# Nanobody mutations at the surface of an HTH cro/C1-type protein

The nanobody covered a surface of helices and loops on its target, an HTH cro/C1-type domain-containing protein, where aromatic and aliphatic side chains lay beside acidic and other polar groups. All structures and changes in binding were computed, and none was checked by experiment.

Target sequence: MSKKTIKVSELPTFDPARYLRDDKDIAAYLTQVIEDGDFSELAQALGVAARARGMTQIAETTGIGRESLYKALRAGASPRFDTIAKVCKALGVRLVVQAKHPA

Starting nanobody: DVQLVESGGGLVQAGGSLRLSCAASGFTISNSVLYWGRQAPGKGREWVSGIWIPKDVTAYASSVKGRFTISRDNAKNTLYLQMNNLKPEDTALYYCARQNLDPYPNPDYDYWGQGTQVTVSS

Modelled complex:
């Protein structure tokens, strides 16, 4: 498997983090990622949300080093659930379980 | 095995319209940033339009704003580019790509398609 890379200096920056303005936006975004059935992307989605709040602030609140957060919150990472829970708490959201109803 | 496959290109007269498709496999587009780029003969790659699908945030290069519309169909896992009022300068190989959302300091694109040719004659 190889990563194919285009020079980013030739392209405009499109940063989703700028569009996560408050806790409500973050909660909706993370819920959509979970509900769309691709949990493999949850770590990266937490990374986007953490960057929206400031990675330094999230590191301070969770007690997790910044470098550890970068590694834990990227595509394909498998962070421990307590890491996920700490990051969610620092983001101002909580995880809830709901019964799934037939459509 | 992420793949992006473009289609819908062709020869069209100036003022005409085309709709490009980008079929994605190996990932679900609903949580992605995807974009359309193009490369004209003898020129570098140009970013055309992008979308952050969870929030339907779209952006366009100034050269295409008002003429091109990016959209998607999550159920078909497909990205679209509707191109109206085409001009000869829109002639290029059009490709779609996925933006890497990892929290690195410098964003990049981790996958792109082979492209579909659009040729606009006067």
């Amino acid at each position: 498997m190889s990563k194919k890379t285009i020079k980013v200096s030739e392209l405009p920056t499109f940063d989703p983090a700028r569009y996560l303005r408050d806790d409500k936006d973050i909660a909706a975004y993370l819920t959509q990622v979970i509900e769309d059935g691709d949990f493999s992307e949850l770590a990266q989605a937490l990374g986007v949300a953490a960057r929206a709040r400031g990675m330094t602030q999230i590191a301070e609140t969770t007690g997790i080093g910044r470098e550890s957060l970068y590694k834990a919150l990227r595509a394909g990472a498998s962070p421990r659930f307590d890491t996920i829970a700490k990051v969610c708490k620092a983001l101002g959201v909580r995880l809830v379980v709901q019964a799934k109803h037939p459509a | 095995d992420v793949q992006l496959v473009e289609s819908g290109g062709g020869l069209v007269q100036a003022g005409g319209s085309l709709r490009l498709s980008c079929a994605a496999s190996g990932f679900t587009i609903s949580n992605s940033v995807l974009y359309w780029g193009r490369q004209a003969p003898g020129k570098g790659r140009e970013w055309v339009s992008g979308i952050w699908i969870p929030k339907d945030v779209t952006a366009y290069a100034s050269s295409v704003k008002g003429r091109f519309t990016i959209s998607r169909d999550n159920a078909k896992n497909t990205l679209y580019l509707q191109m109206n009022n085409l001009k000869p300068e829109d002639t290029a190989l059009y490709y779609c790509a996925r933006q890497n959302l990892d929290p690195y300091p410098n964003p990049d694109y981790d996958y792109w398609g082979q492209g579909t040719q659009v040729t606009v004659s006067s």

Residues were numbered sequentially along each chain, without an antibody numbering scheme. All mutations were in the nanobody, and each design was built from and compared with the best design so far.

## The binding loops and their target partners

The first design combined L to I at position 101 with D to N at position 110, both in CDR3. L101 had touched target P16, Q44 and V48, and D110 had met target K3 and the K4 backbone. The pair was predicted to be tolerated, without gain, and was not kept. I101 lost target V48 and N110 had no lasting partner, suggesting that those contacts were dispensable.

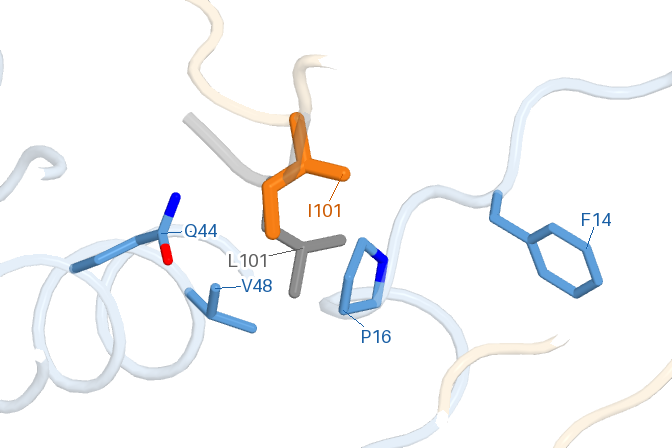
L to I at position 101 near target F14, P16, Q44 and V48, with the old side chain gray, the new one orange and target residues blue. These views use one predicted model apiece and draw its polar contacts as dashes; the text counts only contacts that most of the models share.

In CDR2, P to R at position 54 accompanied K to I at position 55. P54 had rested on target Y29, and K55 had formed a salt bridge with target D25. The result was computed to be favorable, and both mutations were carried forward. R54 lay against target Y29, Q32 and V33 and paired with E41, while I55 also touched Y29. Burial of the ring beside a charge pair probably helped.

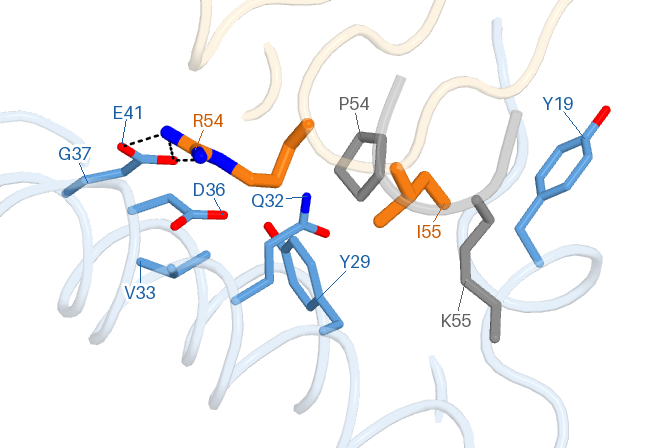
P to R at position 54 and K to I at position 55, near target Y29, Q32, V33 and E41.

Next came V to I at position 33 in CDR1 and V to G at position 57 in CDR2, where the valines had touched target F14 and Y19, respectively. Predicted binding was essentially unchanged, and neither mutation was retained. I33 still met target F14, while G57 only grazed the surface. A new hydrogen bond from the nanobody's T58 backbone to target Y19 may have compensated.

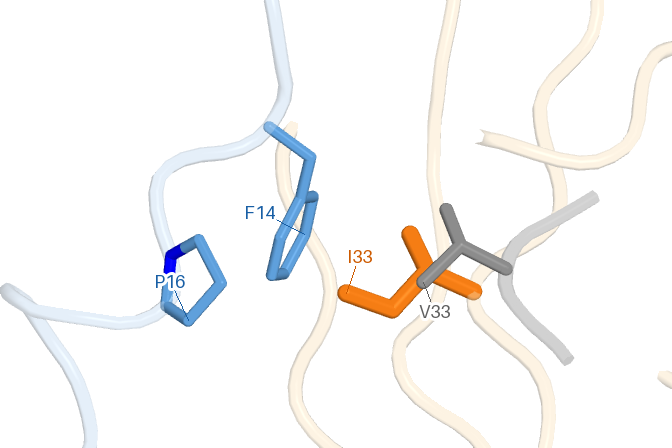
V to I at position 33, near target F14 and P16.

In CDR3, Y to K at position 104 was paired with Y to I at position 109. Y104 had hydrogen-bonded to target E67 and touched Y70; Y109 had touched target I6. This design was computed to be neutral and was set aside. K104 merely brushed target R51 and I109 met target L11, so neither ring appeared essential.

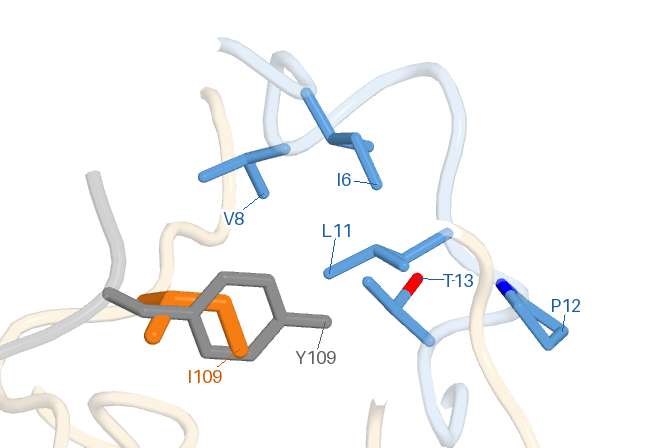
Y to I at position 109, near target I6 and L11.

V to I at position 57 was then combined with L to N at position 101. V57 had contacted target Y19, and L101 target Q44 and V48. The mutations were predicted to destabilize the complex and were dropped. No reliable binding geometry emerged. A polar amide may have suited target V48 poorly, although its effect was not isolated.

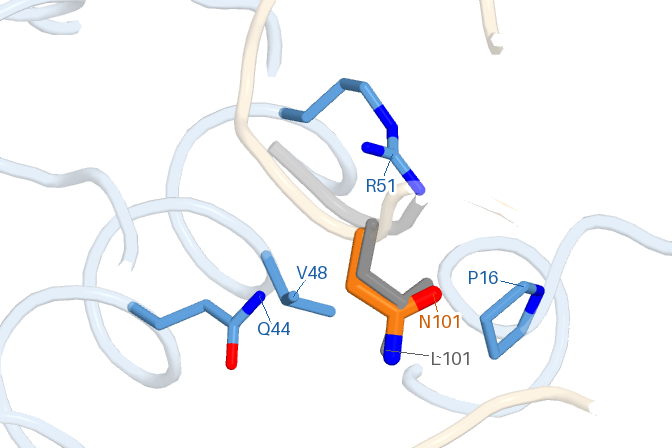
L to N at position 101, near target P16, Q44, V48 and R51.

## CDR2 and the neighboring loops

G to M at position 50 came with W to I at position 52. G50 had grazed target F14, whereas W52 had nestled against target P16, Y19, L20, Y29 and V48. Predicted to be severely damaging, the pair was discarded. The complex could not be modelled confidently; crowding by methionine or a poor fit of isoleucine could have been responsible.

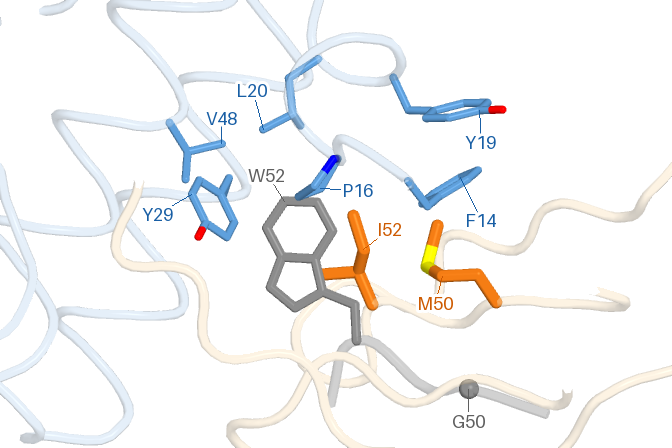
W to I at position 52 and G to M at position 50, near target F14, Y19, L20 and Y29.

R to Y at position 54 replaced the arginine that touched target Y29, Q32 and V33 and paired with E41. The mutation was computed to be unfavorable, so arginine stayed. Y54 still touched target Y29 and V33 but offered E41 a hydrogen bond instead of a salt bridge, suggesting that positive charge mattered.

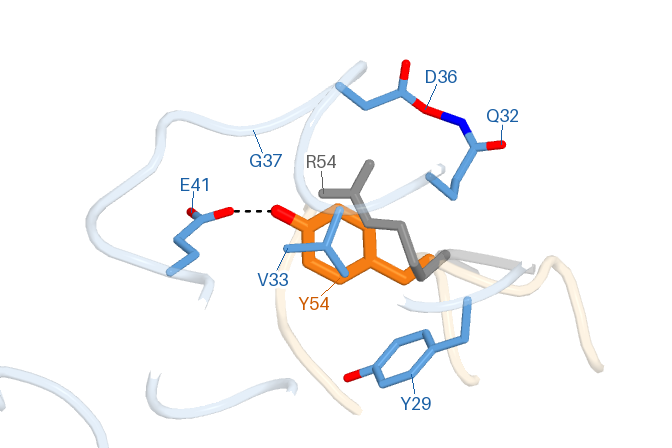
R to Y at position 54, near target Y29, V33, D36 and E41.

Another design joined I to K at position 55 with P to G at position 103 in CDR3. I55 had leaned on target Y29, and P103 on target R51 and Y70. It was predicted to destabilize the complex and was not kept. No dependable structure was obtained, leaving lost hydrophobic contact and greater loop flexibility as possible causes.

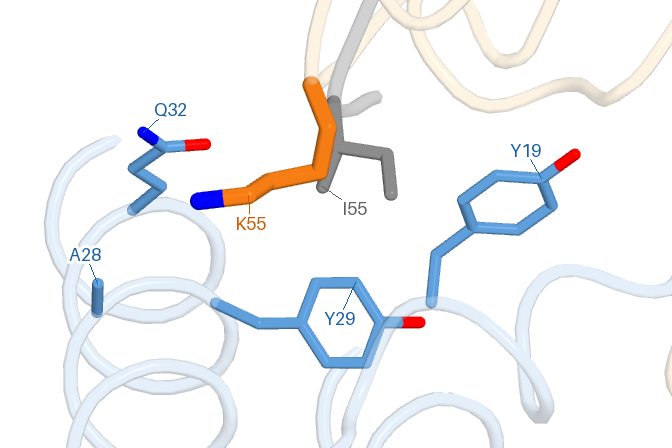
I to K at position 55, near target Y19, A28, Y29 and Q32.

W to Q at position 52 and Y to L at position 109 replaced rings that had met the target's Y19 patch and I6, respectively. The combination was computed to be strongly unfavorable and was rejected. Its binding geometry was uncertain, but polar glutamine plausibly matched the hydrophobic patch poorly.

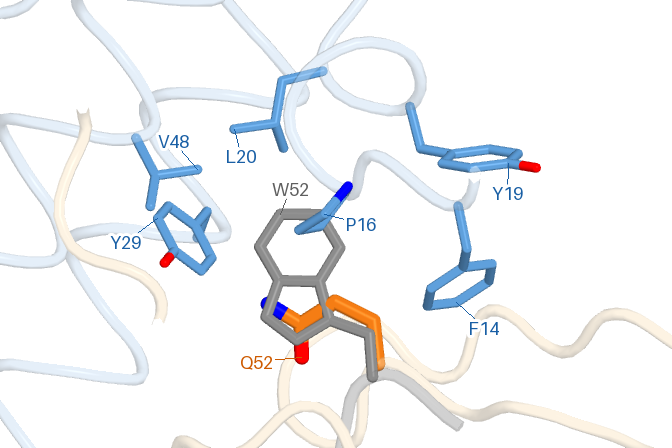
W to Q at position 52, near target P16, Y19, L20 and Y29.

Within CDR2, I to V at position 51 accompanied I to F at position 55. I51 had scarcely reached target F14, while I55 had contacted target Y29. The pair was predicted to be highly damaging and was dropped. No reliable pose showed whether the bulkier ring or altered loop support was the cause.

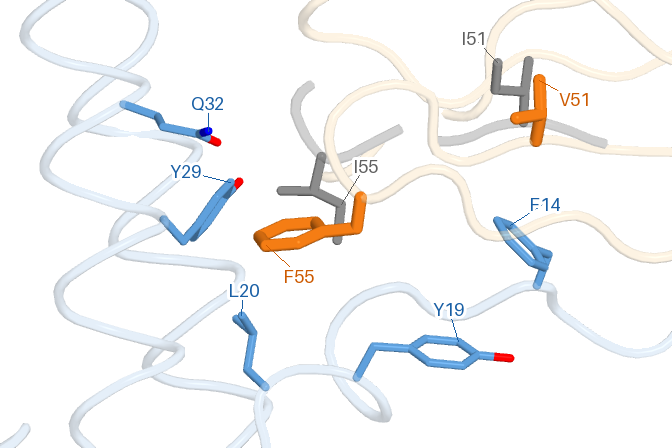
I to F at position 55 and I to V at position 51, near target F14, Y19 and Y29.

I to K at position 55 was also made alone, restoring the starting residue where isoleucine had touched target Y29. This was predicted to destabilize the complex greatly, and I55 remained. The nanobody could not be placed confidently. Lysine may have covered the target ring poorly or been repelled by the nanobody's adjacent R54. Why the penalty was smaller alongside G103 was unexplained.

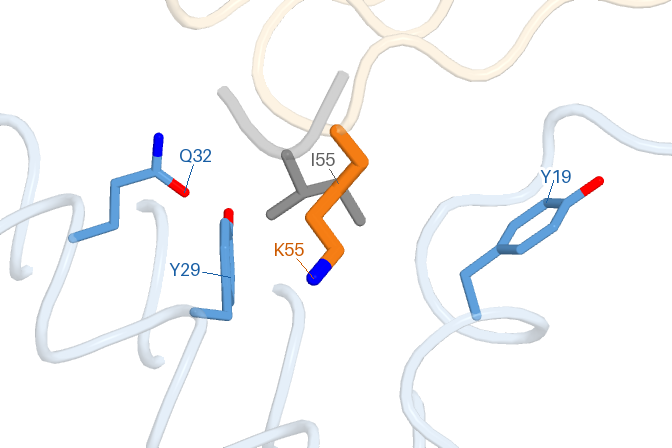
I to K at position 55, near target Y19, Y29 and Q32.

L to Y at position 101 changed the CDR3 residue lying against target Q44 and V48. It was computed to be unfavorable and was not adopted. No trustworthy pose resulted, but the variants at this position together suggested a preference for a medium-sized aliphatic side chain.

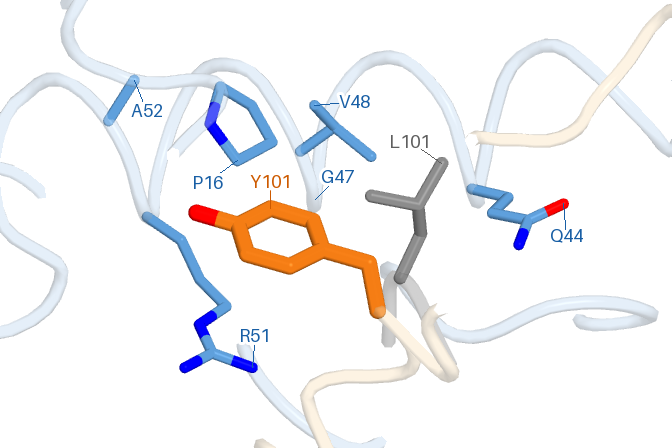
L to Y at position 101, near target Q44, G47, V48 and R51.

S to Y at position 30 in CDR1 was combined with V to M at position 57. S30 had no persistent partner at this stage, and V57 touched target Y19. The design was predicted to be damaging and was set aside. Y30 hydrogen-bonded to target Q32 and M57 still met target Y19, so the contacts did not explain the result.

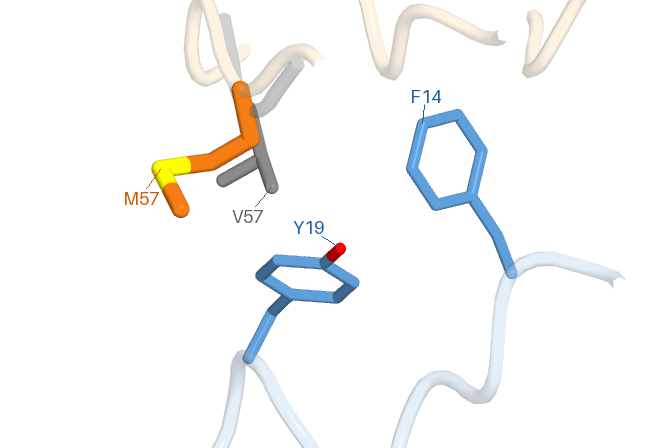
V to M at position 57, near target F14 and Y19.

## CDR3 and the surface around target Y19

D to P at position 108 replaced a CDR3 residue that had skimmed target T5 through V8. The mutation was predicted to be advantageous and entered the best design so far. P108 only brushed target T13, but the nanobody shifted, bringing its V57, Y109 and W112 against target F14, T13 and L11, respectively. Proline may have acted by restricting the loop's shape.

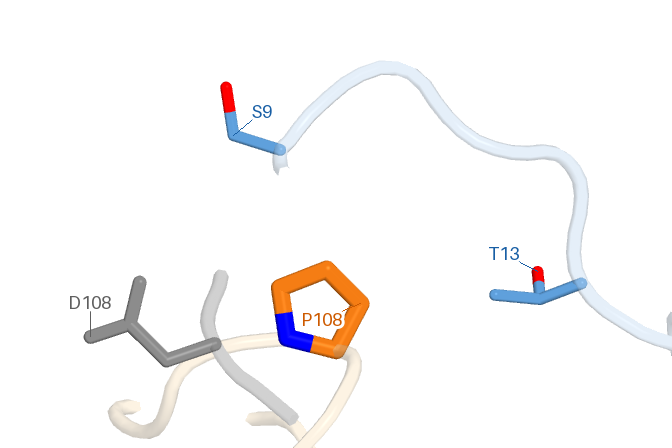
D to P at position 108, near target S9 and T13, with the old nanobody laid onto the new pose.

W to L at position 52 replaced the ring contacting target P16, Y19, L20, Y29 and V48. It was predicted to stabilize the complex and was carried forward. L52 kept target Y19, L20 and Y29 as the pose shifted again. Nanobody V33 moved from target F14 to Y19, framework W47 reached target R18, and R54 hydrogen-bonded to the target Q32 backbone. Leucine perhaps allowed this reseating while staying hydrophobic. The earlier isoleucine differed in branching and had been tested alongside M50, before P108 was present.

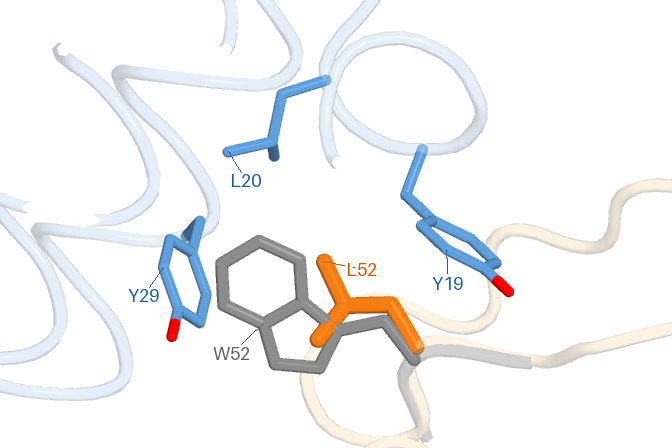
W to L at position 52, near target Y19, L20 and Y29, with the old nanobody laid onto the new pose.

R to N at position 54 came with D to Y at position 102. R54's contacts had included salt bridges with target D36 and E41, and D102 had hydrogen-bonded to target Q44 and the A75 backbone. The pair was computed to be highly unfavorable and was discarded. No confident model emerged; losing either polar anchor could have contributed.

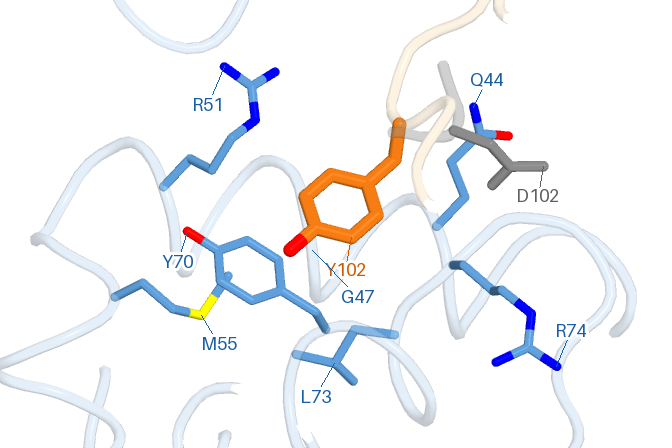
D to Y at position 102, near target Q44, R51, Y70 and R74.

P to Y at position 105 altered a CDR3 residue without lasting target contact. It was predicted to be severely damaging, so proline stayed. Y105 also lacked a partner, but nanobody D102 lost its hydrogen bonds to target Q44 and A75. Proline had probably held the loop in a shape that supported them.

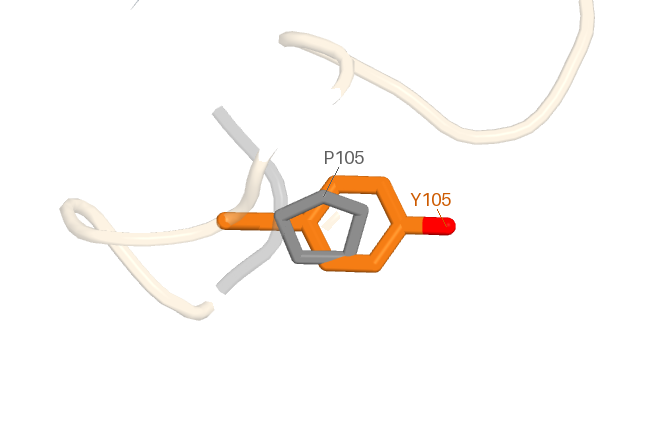
P to Y at position 105, with no target residue close enough to be drawn.

Y to H at position 35 changed a CDR1 residue that likewise had no stable partner. The mutation was predicted to destabilize the complex markedly and was not kept. H35 touched and hydrogen-bonded to target Y19, but the pose shifted: R54 lost its bond to target Q32, and I55 left target D25. Disturbing CDR2 may have outweighed the new contacts.

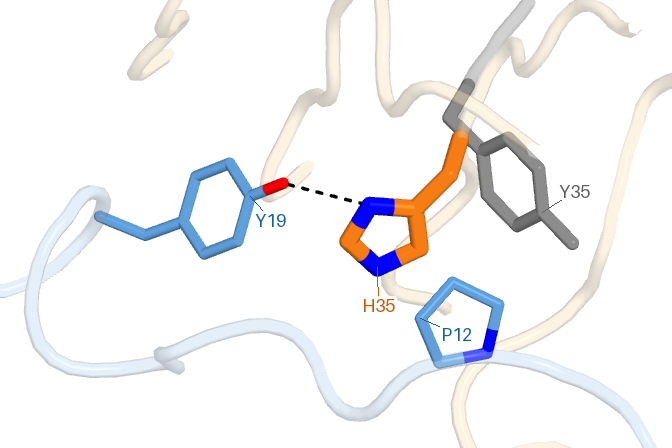
Y to H at position 35, near target P12 and Y19.

## The whole interface

The best design overall carried W to L at position 52, P to R at position 54, K to I at position 55 and D to P at position 108. Its binding was computed to be far more favorable than that of the starting nanobody, and its interface was modelled with moderate confidence.

Final sequence: DVQLVESGGGLVQAGGSLRLSCAASGFTISNSVLYWGRQAPGKGREWVSGILIRIDVTAYASSVKGRFTISRDNAKNTLYLQMNNLKPEDTALYYCARQNLDPYPNPPYDYWGQGTQVTVSS

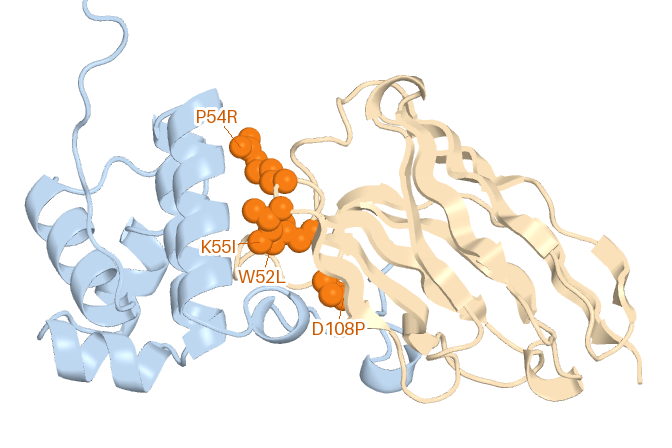
The final complex, with the target pale blue, the nanobody pale orange and side chains that differ from the start as orange spheres.

The predictions favored a CDR2 with aliphatic L52 and I55 on the target patch around Y19, L20 and Y29, and a long, positive R54 reaching target D36 and E41. In CDR3, they favored a medium aliphatic residue at position 101, preserved hydrogen bonds from D102 to target Q44 and A75, and prolines at positions 105 and 108, probably for loop shape. Positions 104 and 109 appeared more permissive.

The predictions disfavored histidine at position 35, lysine at 55 beside R54, and tyrosine at 54, 101 or 105. Glutamine at 52 and phenylalanine at 55 were suspect, though tested only in pairs. An added hydrogen bond did not by itself ensure stronger predicted binding, and even residues with little target contact could change how the loops met this surface.